The binder covered a largely nonpolar surface of a putative arsenate reductase from Actinomycetes, where helices lie beside the strands of a sheet, bordered by polar and charged loops. Every structure and binding effect described here came from computation rather than experiment.

Target sequence: MSTRPSVLFVCVKNGGKSQMAAALMRQRHGDAVDVYSAGTHPGDKLNTQSVASLEEVGASVTGEHPKPIDPALLDSVQRVIILGDEAHIDQPGSAQVDRWITDEPSTRGIEGARAHGSDPR

Starting minibinder, 91 residues: SEEEIEEMKKESKKAMKQFKKKAKKYVKDNGVEDVEIAKEVVAEFDAAIAAVEDSDDDDDDDEEFAERAFMKLYVQALRLLARLLFLVLLL

Co-folded model of the target and the binder:
Amino acid sequence: MSTRPSVLFVCVKNGGKSQMAAALMRQRHGDAVDVYSAGTHPGDKLNTQSVASLEEVGASVTGEHPKPIDPALLDSVQRVIILGDEAHIDQPGSAQVDRWITDEPSTRGIEGARAHGSDPR
Amino acid sequence: SEEEIEEMKKESKKAMKQFKKKAKKYVKDNGVEDVEIAKEVVAEFDAAIAAVEDSDDDDDDDEEFAERAFMKLYVQALRLLARLLFLVLLL
Repeated sequence: MSTRPSVLFVCVKNGGKSQMAAALMRQRHGDAVDVYSAGTHPGDKLNTQSVASLEEVGASVTGEHPKPIDPALLDSVQRVIILGDEAHIDQPGSAQVDRWITDEPSTRGIEGARAHGSDPR
Repeated sequence: SEEEIEEMKKESKKAMKQFKKKAKKYVKDNGVEDVEIAKEVVAEFDAAIAAVEDSDDDDDDDEEFAERAFMKLYVQALRLLARLLFLVLLL
């Protein structure tokens, strides 16, 4: 047994969706799978509603913070899961990349208020 | 308002149906549609969608609780998708 199964969850800010997916995967399968998360444009802090929702189901984000994609992970993990339709990886490396999209993001909750704000560019 | 809460419930149900559609495609694309765990996950999406339809406690809900209910459904969808991903990673 040379390597464990491994996955990198990616979204834009790494404060909500990718942290939630990673924490939930870790909770159920962390003894058998190496689980990572990152953002294409990491934010400042974890999303408060996301953390609260994880706490309700006993999933932990202890020690987590938004962080950029480590290019070495793109070559070492088995799969990269991009959450949502906004994040893009230009140079994915050798890992297989899948995308999980909701058809219509919530105007509240998971995405927060950015849907109404001006473009921060 | 009751109208905003009802709209959020409709969006939640629509989101869960889209997650189910993505889960079914993921199962098919990775060749695991006959695996019992994969069938169970898809069936659990149906149960989650039905639970949204049967959630008629609007008298107790306000905007804050509706947002929490939506987040609970999103968490459930991610947990179901993580089970499928684990199966796929073992291939």

The binder's third helix ran from target Met20 and Leu24 past Met25 and Trp100 to Pro5, while its first helix flanked target Asp98 to Asp103. Each step modified the running best, initially this design, and its replacements were carried forward only if the result was superior.

## Step 1: L78R and L90A

In the third helix, binder Leu78 lay against target Met20, Ala21 and Leu24, while Leu90 grazed target Pro5. With L78R and L90A, the modelled interface deteriorated. Arg78 formed a salt bridge to target Glu104 but left Met20 and Ala21, and Ala90 made no steady contact. The charge pair probably could not repay the lost nonpolar packing.

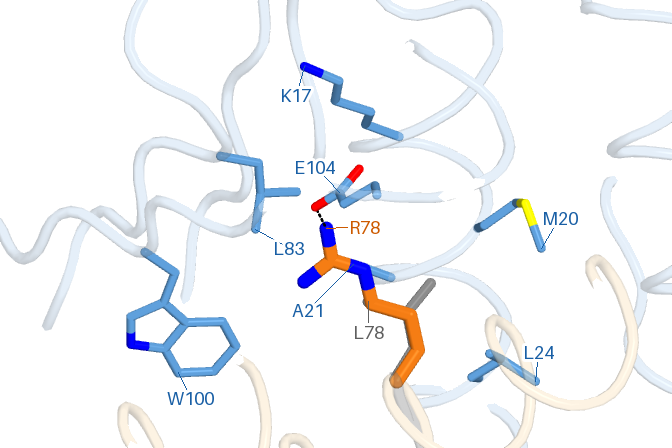
L78R near target Met20, Leu24 and Glu104, with the old side chain gray, the new one orange and target residues blue. These views use one predicted model apiece and draw its polar contacts as dashes; the description keeps to bonds found in a majority of the models.

## Step 2: F19I, K72L and R79S

Binder Phe19, in the first helix, rested on target Thr102; in the third, Lys72 brushed target Glu56 and Arg79 met target Leu24. Replacing all three left the score essentially unchanged. Ile19 kept its partner, Leu72 settled against target Ser53 and Glu56, and Ser79 nearly lost contact, so gains and losses may have cancelled.

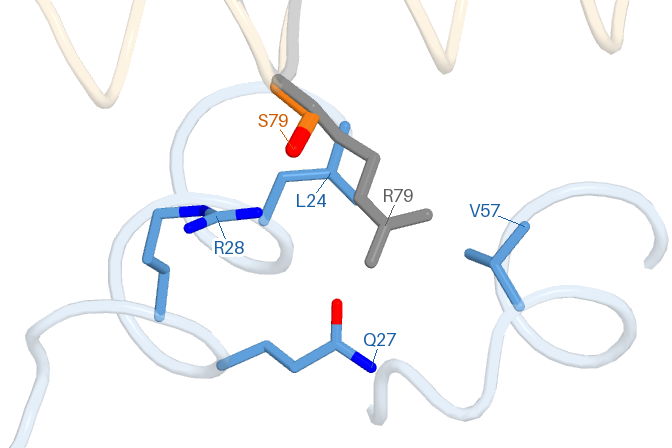
R79S beside target Leu24, Gln27, Arg28 and Val57.

## Step 3: F19Y, K22R and R83S

Binder Phe19 touched target Thr102, Lys22 skimmed target Ile101, and Arg83 lay against the similarly charged target Arg28. Together the replacements were expected neither to help nor to hurt. Tyr19 retained its contact, while Arg22 hydrogen-bonded to the target's Ile101 backbone and Ser83 to its His29. Such bonds compete with water, which may explain their lack of effect.

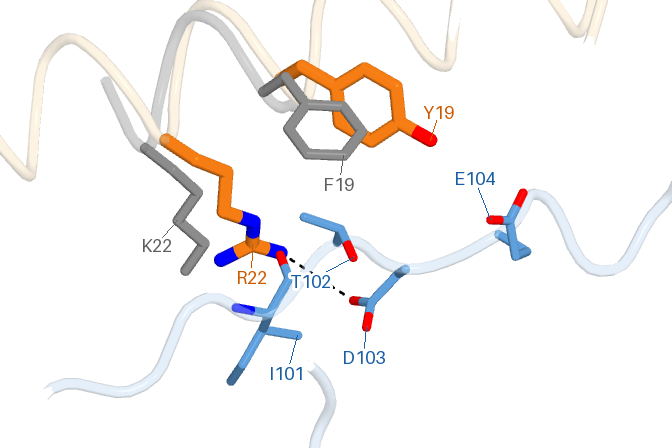
K22R and F19Y along target Ile101 to Glu104.

## Step 4: F19S, R83W and L89N

Besides Phe19 and Arg83, which met target Thr102 and Arg28, this step replaced Leu89, near the binder's end. That leucine nestled among target Pro5, Val7, Gln78 and Arg79, with a backbone hydrogen bond to Gln78. The design was far inferior by the score, and could not be placed reliably on the target. Making two nonpolar contacts polar was a plausible cause, although the bulky Trp83 may have contributed.

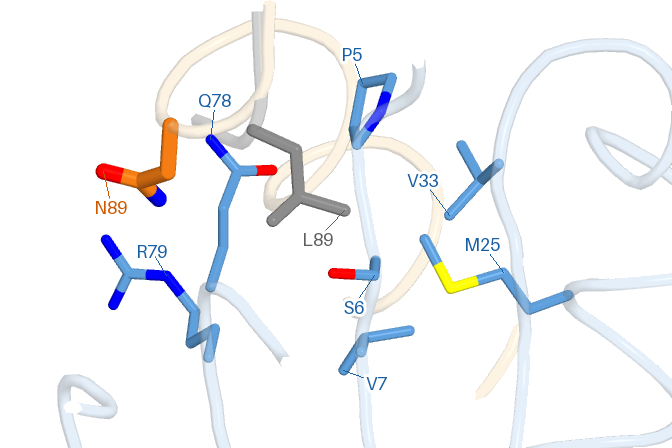
L89N with target Pro5, Val7, Gln78 and Arg79.

## Step 5: E11D and E63Y

Neither Glu11 in the binder's first helix nor Glu63 in its third had a steady partner. After their replacement, the modelled interface held level. Asp11 and Tyr63 only grazed target Ser106 and Arg108, respectively, and binder Glu67 came against target Gln49. Both replaced positions seemed peripheral.

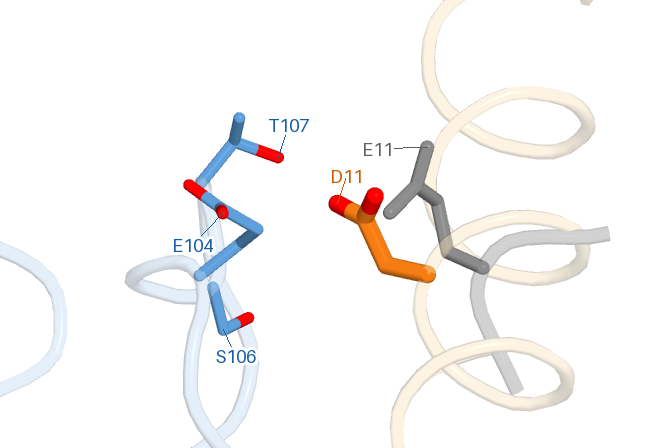
E11D near target Glu104, Ser106 and Thr107.

## Step 6: Y74R and L89M

Binder Tyr74 lay across target Lys17, Met20 and Thr102, and Leu89 occupied the patch around target Pro5. The variant scored about the same as the running best. Arg74 paired with target Asp103 but approached the positive Arg108, and binder Tyr26 lost target Asp98. Met89 still covered target Pro5, Val7 and Arg79, suggesting that a flexible nonpolar chain could stand in for leucine.

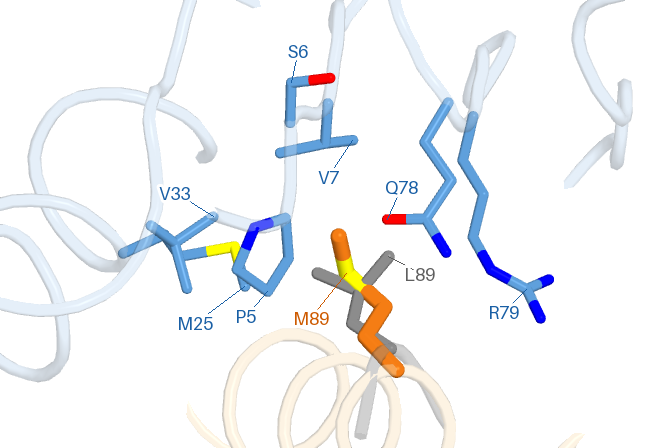
L89M among target Pro5, Ser6, Val7 and Arg79.

## Step 7: E67R, A82L and V88P

Along the third helix, Glu67 brushed target Gln49 and Arg108, Ala82 touched target Met25, and Val88 leaned on target Arg79. These replacements were expected to hurt severely. Arg67 reached target Ser106 and Leu82 packed widely, but binder Leu85 lost target Val7 and Met25. Proline lacks the amide hydrogen that a helix needs, so Pro88 may have distorted this end; crowding by Leu82 was also possible.

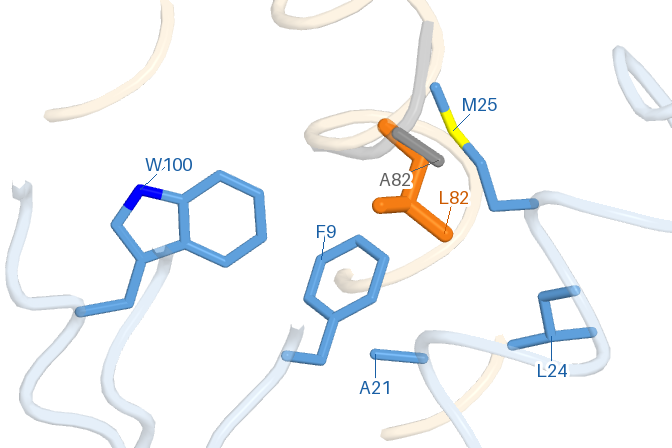
A82L facing target Phe9, Ala21, Leu24, Met25 and Trp100.

## Step 8: E63D and R79V

Binder Glu63 had no lasting contact, whereas binder Arg79 rested on target Leu24. The score registered no real difference after their replacement. Asp63 stayed clear of the target and Val79 preserved the contact, which apparently required only some aliphatic surface.

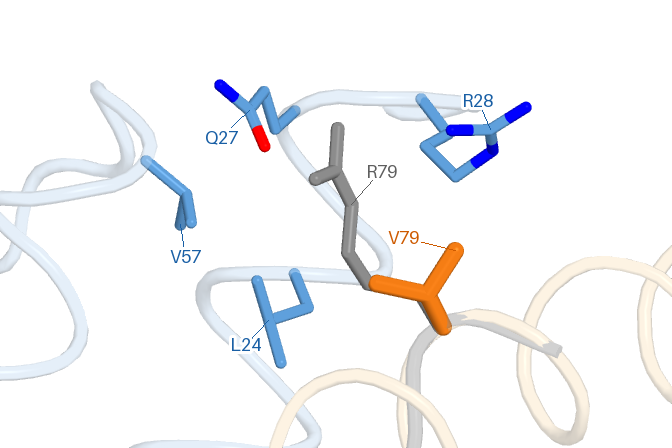
R79V beside target Leu24, Gln27, Arg28 and Val57.

## Step 9: Q18N and R83Q

Gln18, in the binder's first helix, pressed on target Asp103, and Arg83 abutted target Arg28. The modelled interface improved, and both replacements entered the running best. Asn18 and Gln83 only skimmed target Asp103 and His29, while binder Phe70 gained target Glu104. Relief of charge repulsion may have helped, but R83S had also removed that charge without net benefit in step 3, so the credit remained uncertain.

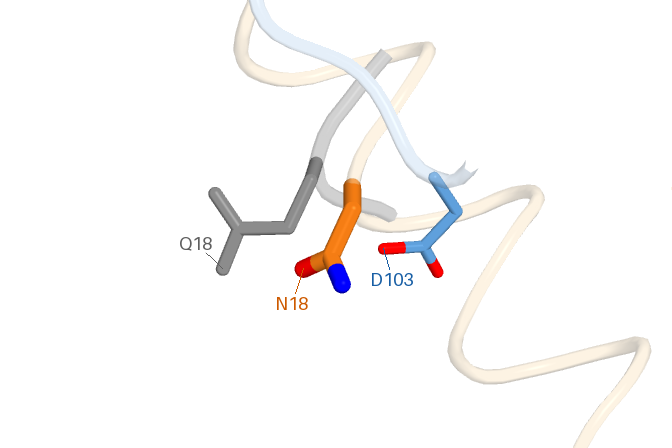
Q18N next to target Asp103.

## Step 10: K22R and V88F

Binder Lys22 lightly touched target Ile101 and Thr102, as Val88 did target Gln78 and Arg79. By the score, the variant was greatly inferior. Neither new side chain gained a firm contact, and binder Leu89 lost target Val7 and its backbone bond to Gln78. Because K22R had been tolerated in step 3, the bulky Phe88 was the likelier cause.

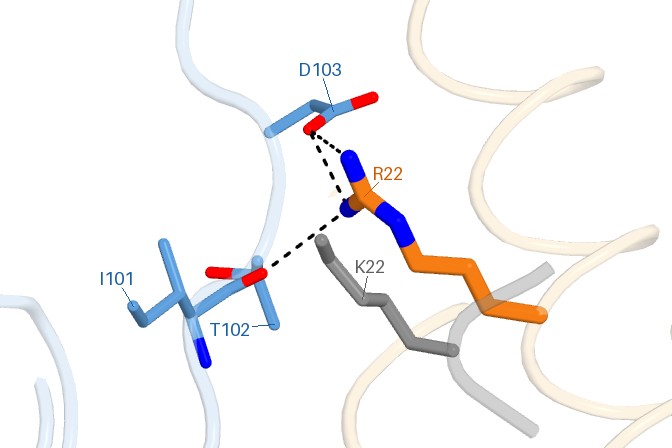
K22R near target Ile101, Thr102 and Asp103.

## Step 11: E11A and L85P

Binder Glu11 lacked a steady partner, while Leu85 sat among target Val7, Phe9, Met25, Ile81 and Trp100. The modelled interface deteriorated sharply. Ala11 remained unengaged, Pro85 lost target Phe9, and binder Ala82 and Leu89 lost target Met25 and Val7, respectively. Proline probably both underfilled the hydrophobic pocket and disturbed the neighbouring helical turns.

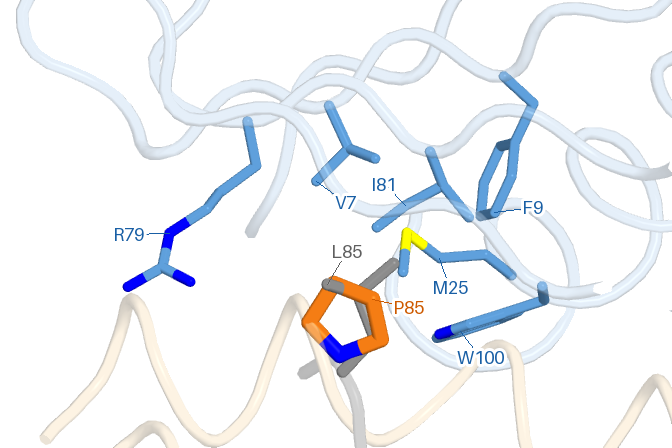
L85P amid target Val7, Phe9, Met25, Ile81 and Trp100.

## Step 12: R79T and F86I

Binder Arg79 now touched target Leu24 and Val57 and hydrogen-bonded to Gln27, close to Arg28. Binder Phe86 covered target Met25, His29, Ala32 and Val33. Replacing both was expected to hurt. Thr79 met only target Arg28, and Ile86 no longer reached target Ala32. Shorter reach, or the poor helix propensity of two β-branched residues, could account for the decline.

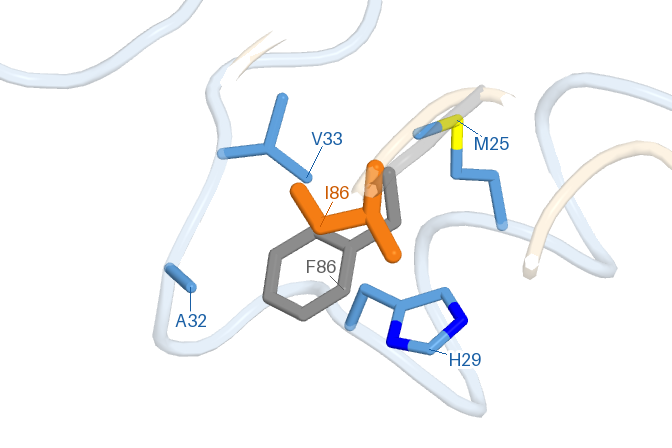
F86I against target Met25, His29, Ala32 and Val33.

## Step 13: V75Y, F86Y and L90F

Binder Val75 contacted target Leu24 and Val57, Phe86 spanned the patch from target Met25 to Val33, and Leu90 grazed target Pro5. The resulting design was far inferior by the score. Although Phe90 gained packing on target Pro5, Ala32 and Val33, Tyr75 lost target Leu24, and Tyr86 lost target Met25 and Ala32. The tyrosines were probably too large or polar for these sites.

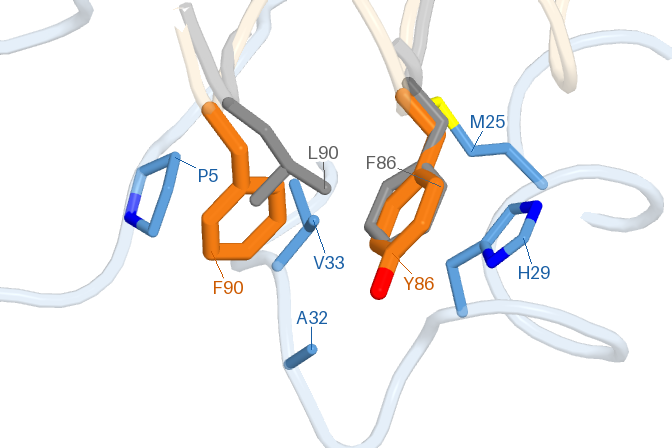
F86Y and L90F with target Pro5, Met25, His29, Ala32 and Val33.

## Step 14: Y26F and A66V

Tyr26, in the binder's first helix, hydrogen-bonded to target Arg79 and Asp98 and lay on Trp100; binder Ala66 had no steady contact. The replacements were predicted to be neutral. Phe26, lacking the hydroxyl, only brushed those partners, and Val66 stayed unengaged. New packing of binder Lys22 on target Ile101 may have offset the lost bonds.

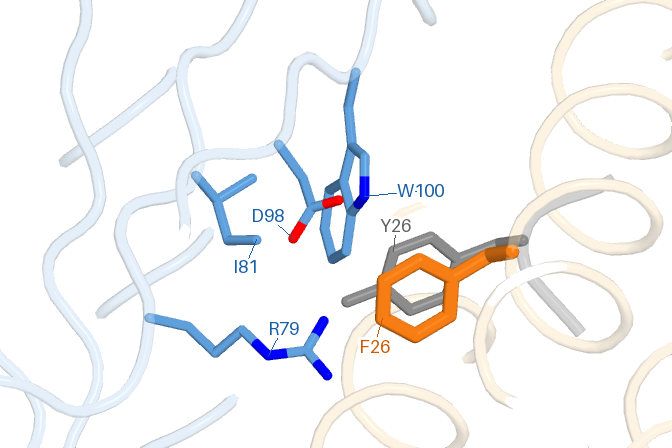
Y26F near target Arg79, Ile81, Asp98 and Trp100.

## Step 15: E63L, E67Y and Y74H

Early in the third helix, Glu63 had no partner, Glu67 skimmed target Gln49, and Tyr74 rested on target Lys17 and Met20. This time the modelled interface deteriorated. Leu63 remained free, and Tyr67 met target Gln49 and Ile110. His74 exchanged target Lys17 for Pro105, and binder Leu78 lost target Ala21, suggesting that the smaller, more polar ring covered this target helix less well.

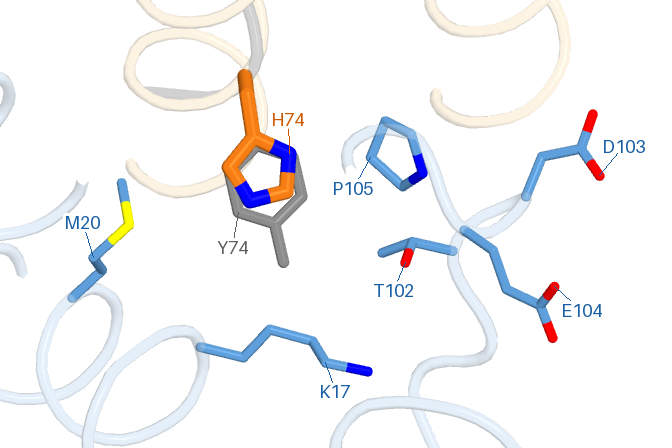
Y74H with target Lys17, Met20 and Thr102 to Pro105.

## Step 16: E11Y, A15E and F86Y

Binder Glu11 was unengaged, Ala15 touched target Asp103, and Phe86 held its patch around target His29. The combination proved inferior by the score. Tyr11 hydrogen-bonded to target Asp103, but Glu15 put a negative charge beside that same carboxylate. Tyr86 again lost target Met25 and Ala32, so either repulsion or poorer packing could have been responsible.

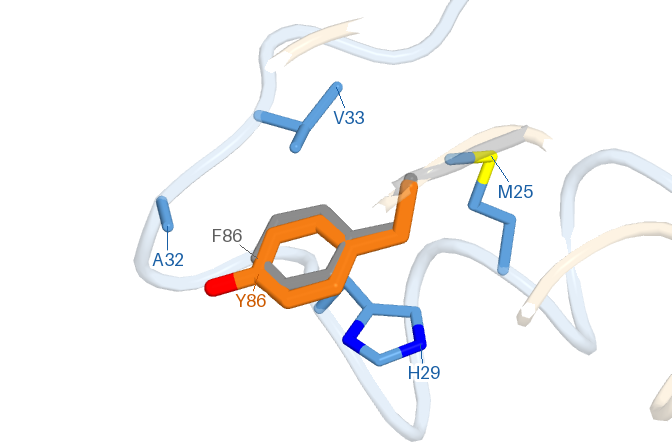
F86Y beside target Met25, His29, Ala32 and Val33.

## Step 17: N30Y and A82N

Asn30, in the binder's first helix, hydrogen-bonded to target Arg79, and Ala82, in its third, touched target Met25. The pair of replacements was expected to help and joined the running best. Tyr30 bonded to both target Arg79 and Gln96, while Asn82 kept target Met25 and bonded to the backbone of Ala21. Binder Lys22 gained a salt bridge to target Asp98, and Tyr26 a hydrogen bond to target Trp100. This wider polar network plausibly outweighed the loss of packing on target Val7, though neither replacement was tested alone.

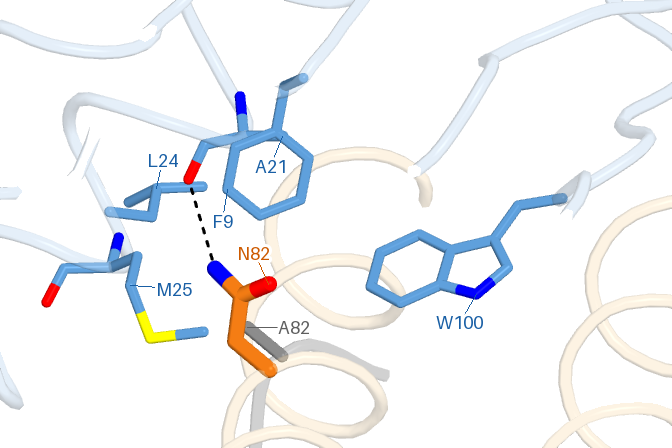
A82N facing target Phe9, Ala21, Leu24, Met25 and Trp100.

## Step 18: L81S and L89Y

Binder Leu81 lay on target Trp100, and Leu89 on target Pro5, Gln78 and Arg79. A large deterioration of the modelled interface followed their replacement. Ser81 still touched the tryptophan, but Tyr89 kept only target Arg79, now with a hydrogen bond. The binder shifted, gaining polar contacts elsewhere while its Lys22 and Tyr26 lost their bonds to target Asp98. The leucines had probably helped hold it in register.

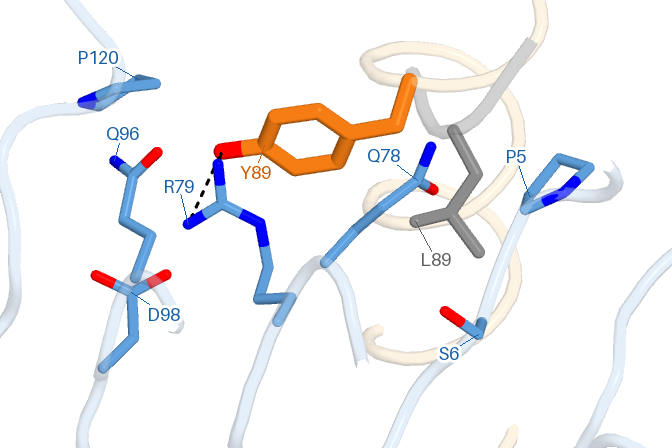
L89Y near target Pro5, Gln78, Arg79 and Asp98.

## Step 19: E67R, L81M and L89M

Binder Glu67 brushed target Gln49, while Leu81 and Leu89 occupied their sites at target Trp100 and Pro5. The variant was superior by the score and became the running best. Met81 retained target Trp100, Met89 met target Pro5, Val33 and Arg79, and Arg67 made only glancing contacts. Binder Asn18 also gained a hydrogen bond to the backbone of target Ile101. The flexible methionines may have let the helices settle, but no single replacement could be credited.

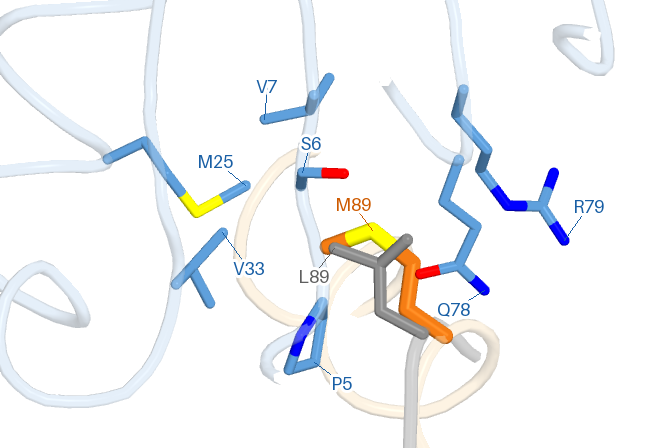
L89M among target Pro5, Val33, Gln78 and Arg79.

## The resulting design

The overall best carried Q18N, N30Y, E67R, L81M, A82N, R83Q and L89M. It was far superior to the start by the score, and its interface was predicted with confidence.

Final sequence: SEEEIEEMKKESKKAMKNFKKKAKKYVKDYGVEDVEIAKEVVAEFDAAIAAVEDSDDDDDDDEEFARRAFMKLYVQALRLMNQLLFLVMLL

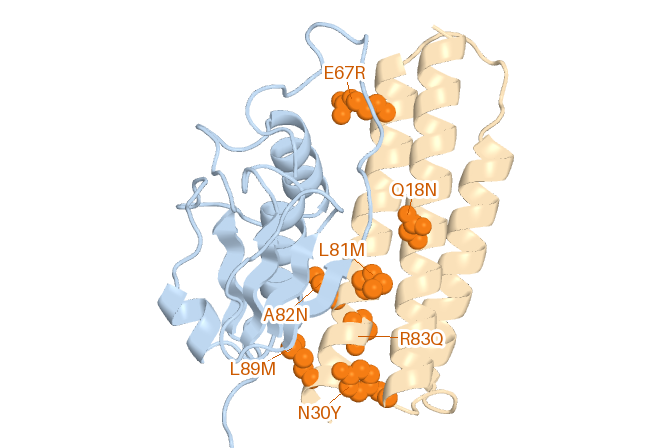
The final complex, with the target pale blue, the binder pale orange and side chains that differ from the start as orange spheres.

The predictions favored a continuous, mostly nonpolar face on the binder's third helix. Met71, Tyr74, Val75 and Leu78 covered the region of target Met20 and Leu24, Leu85 filled the pocket between target Phe9, Met25 and Trp100, and Phe86 lay over target His29 and Val33. Leucine or methionine suited binder positions 81 and 89. Polar groups fitted where they had partners: Asn18 and Asn82 with the target backbone, Lys22 and Tyr26 with target Asp98, and Tyr30 with target Arg79 and Gln96. An uncharged residue at position 83 was a reasonable choice near target Arg28.

The predictions disfavored designs with proline in the third helix, strongly polar residues at binder positions 78, 81 or 89, histidine at 74, large rings at 75, 88 or 89, isoleucine or tyrosine at 86, or an acid at 15 facing target Asp103. Each warning was inferred from combined replacements, but together they suggested that new contacts at the rim seldom compensated for disturbing the hydrophobic centre.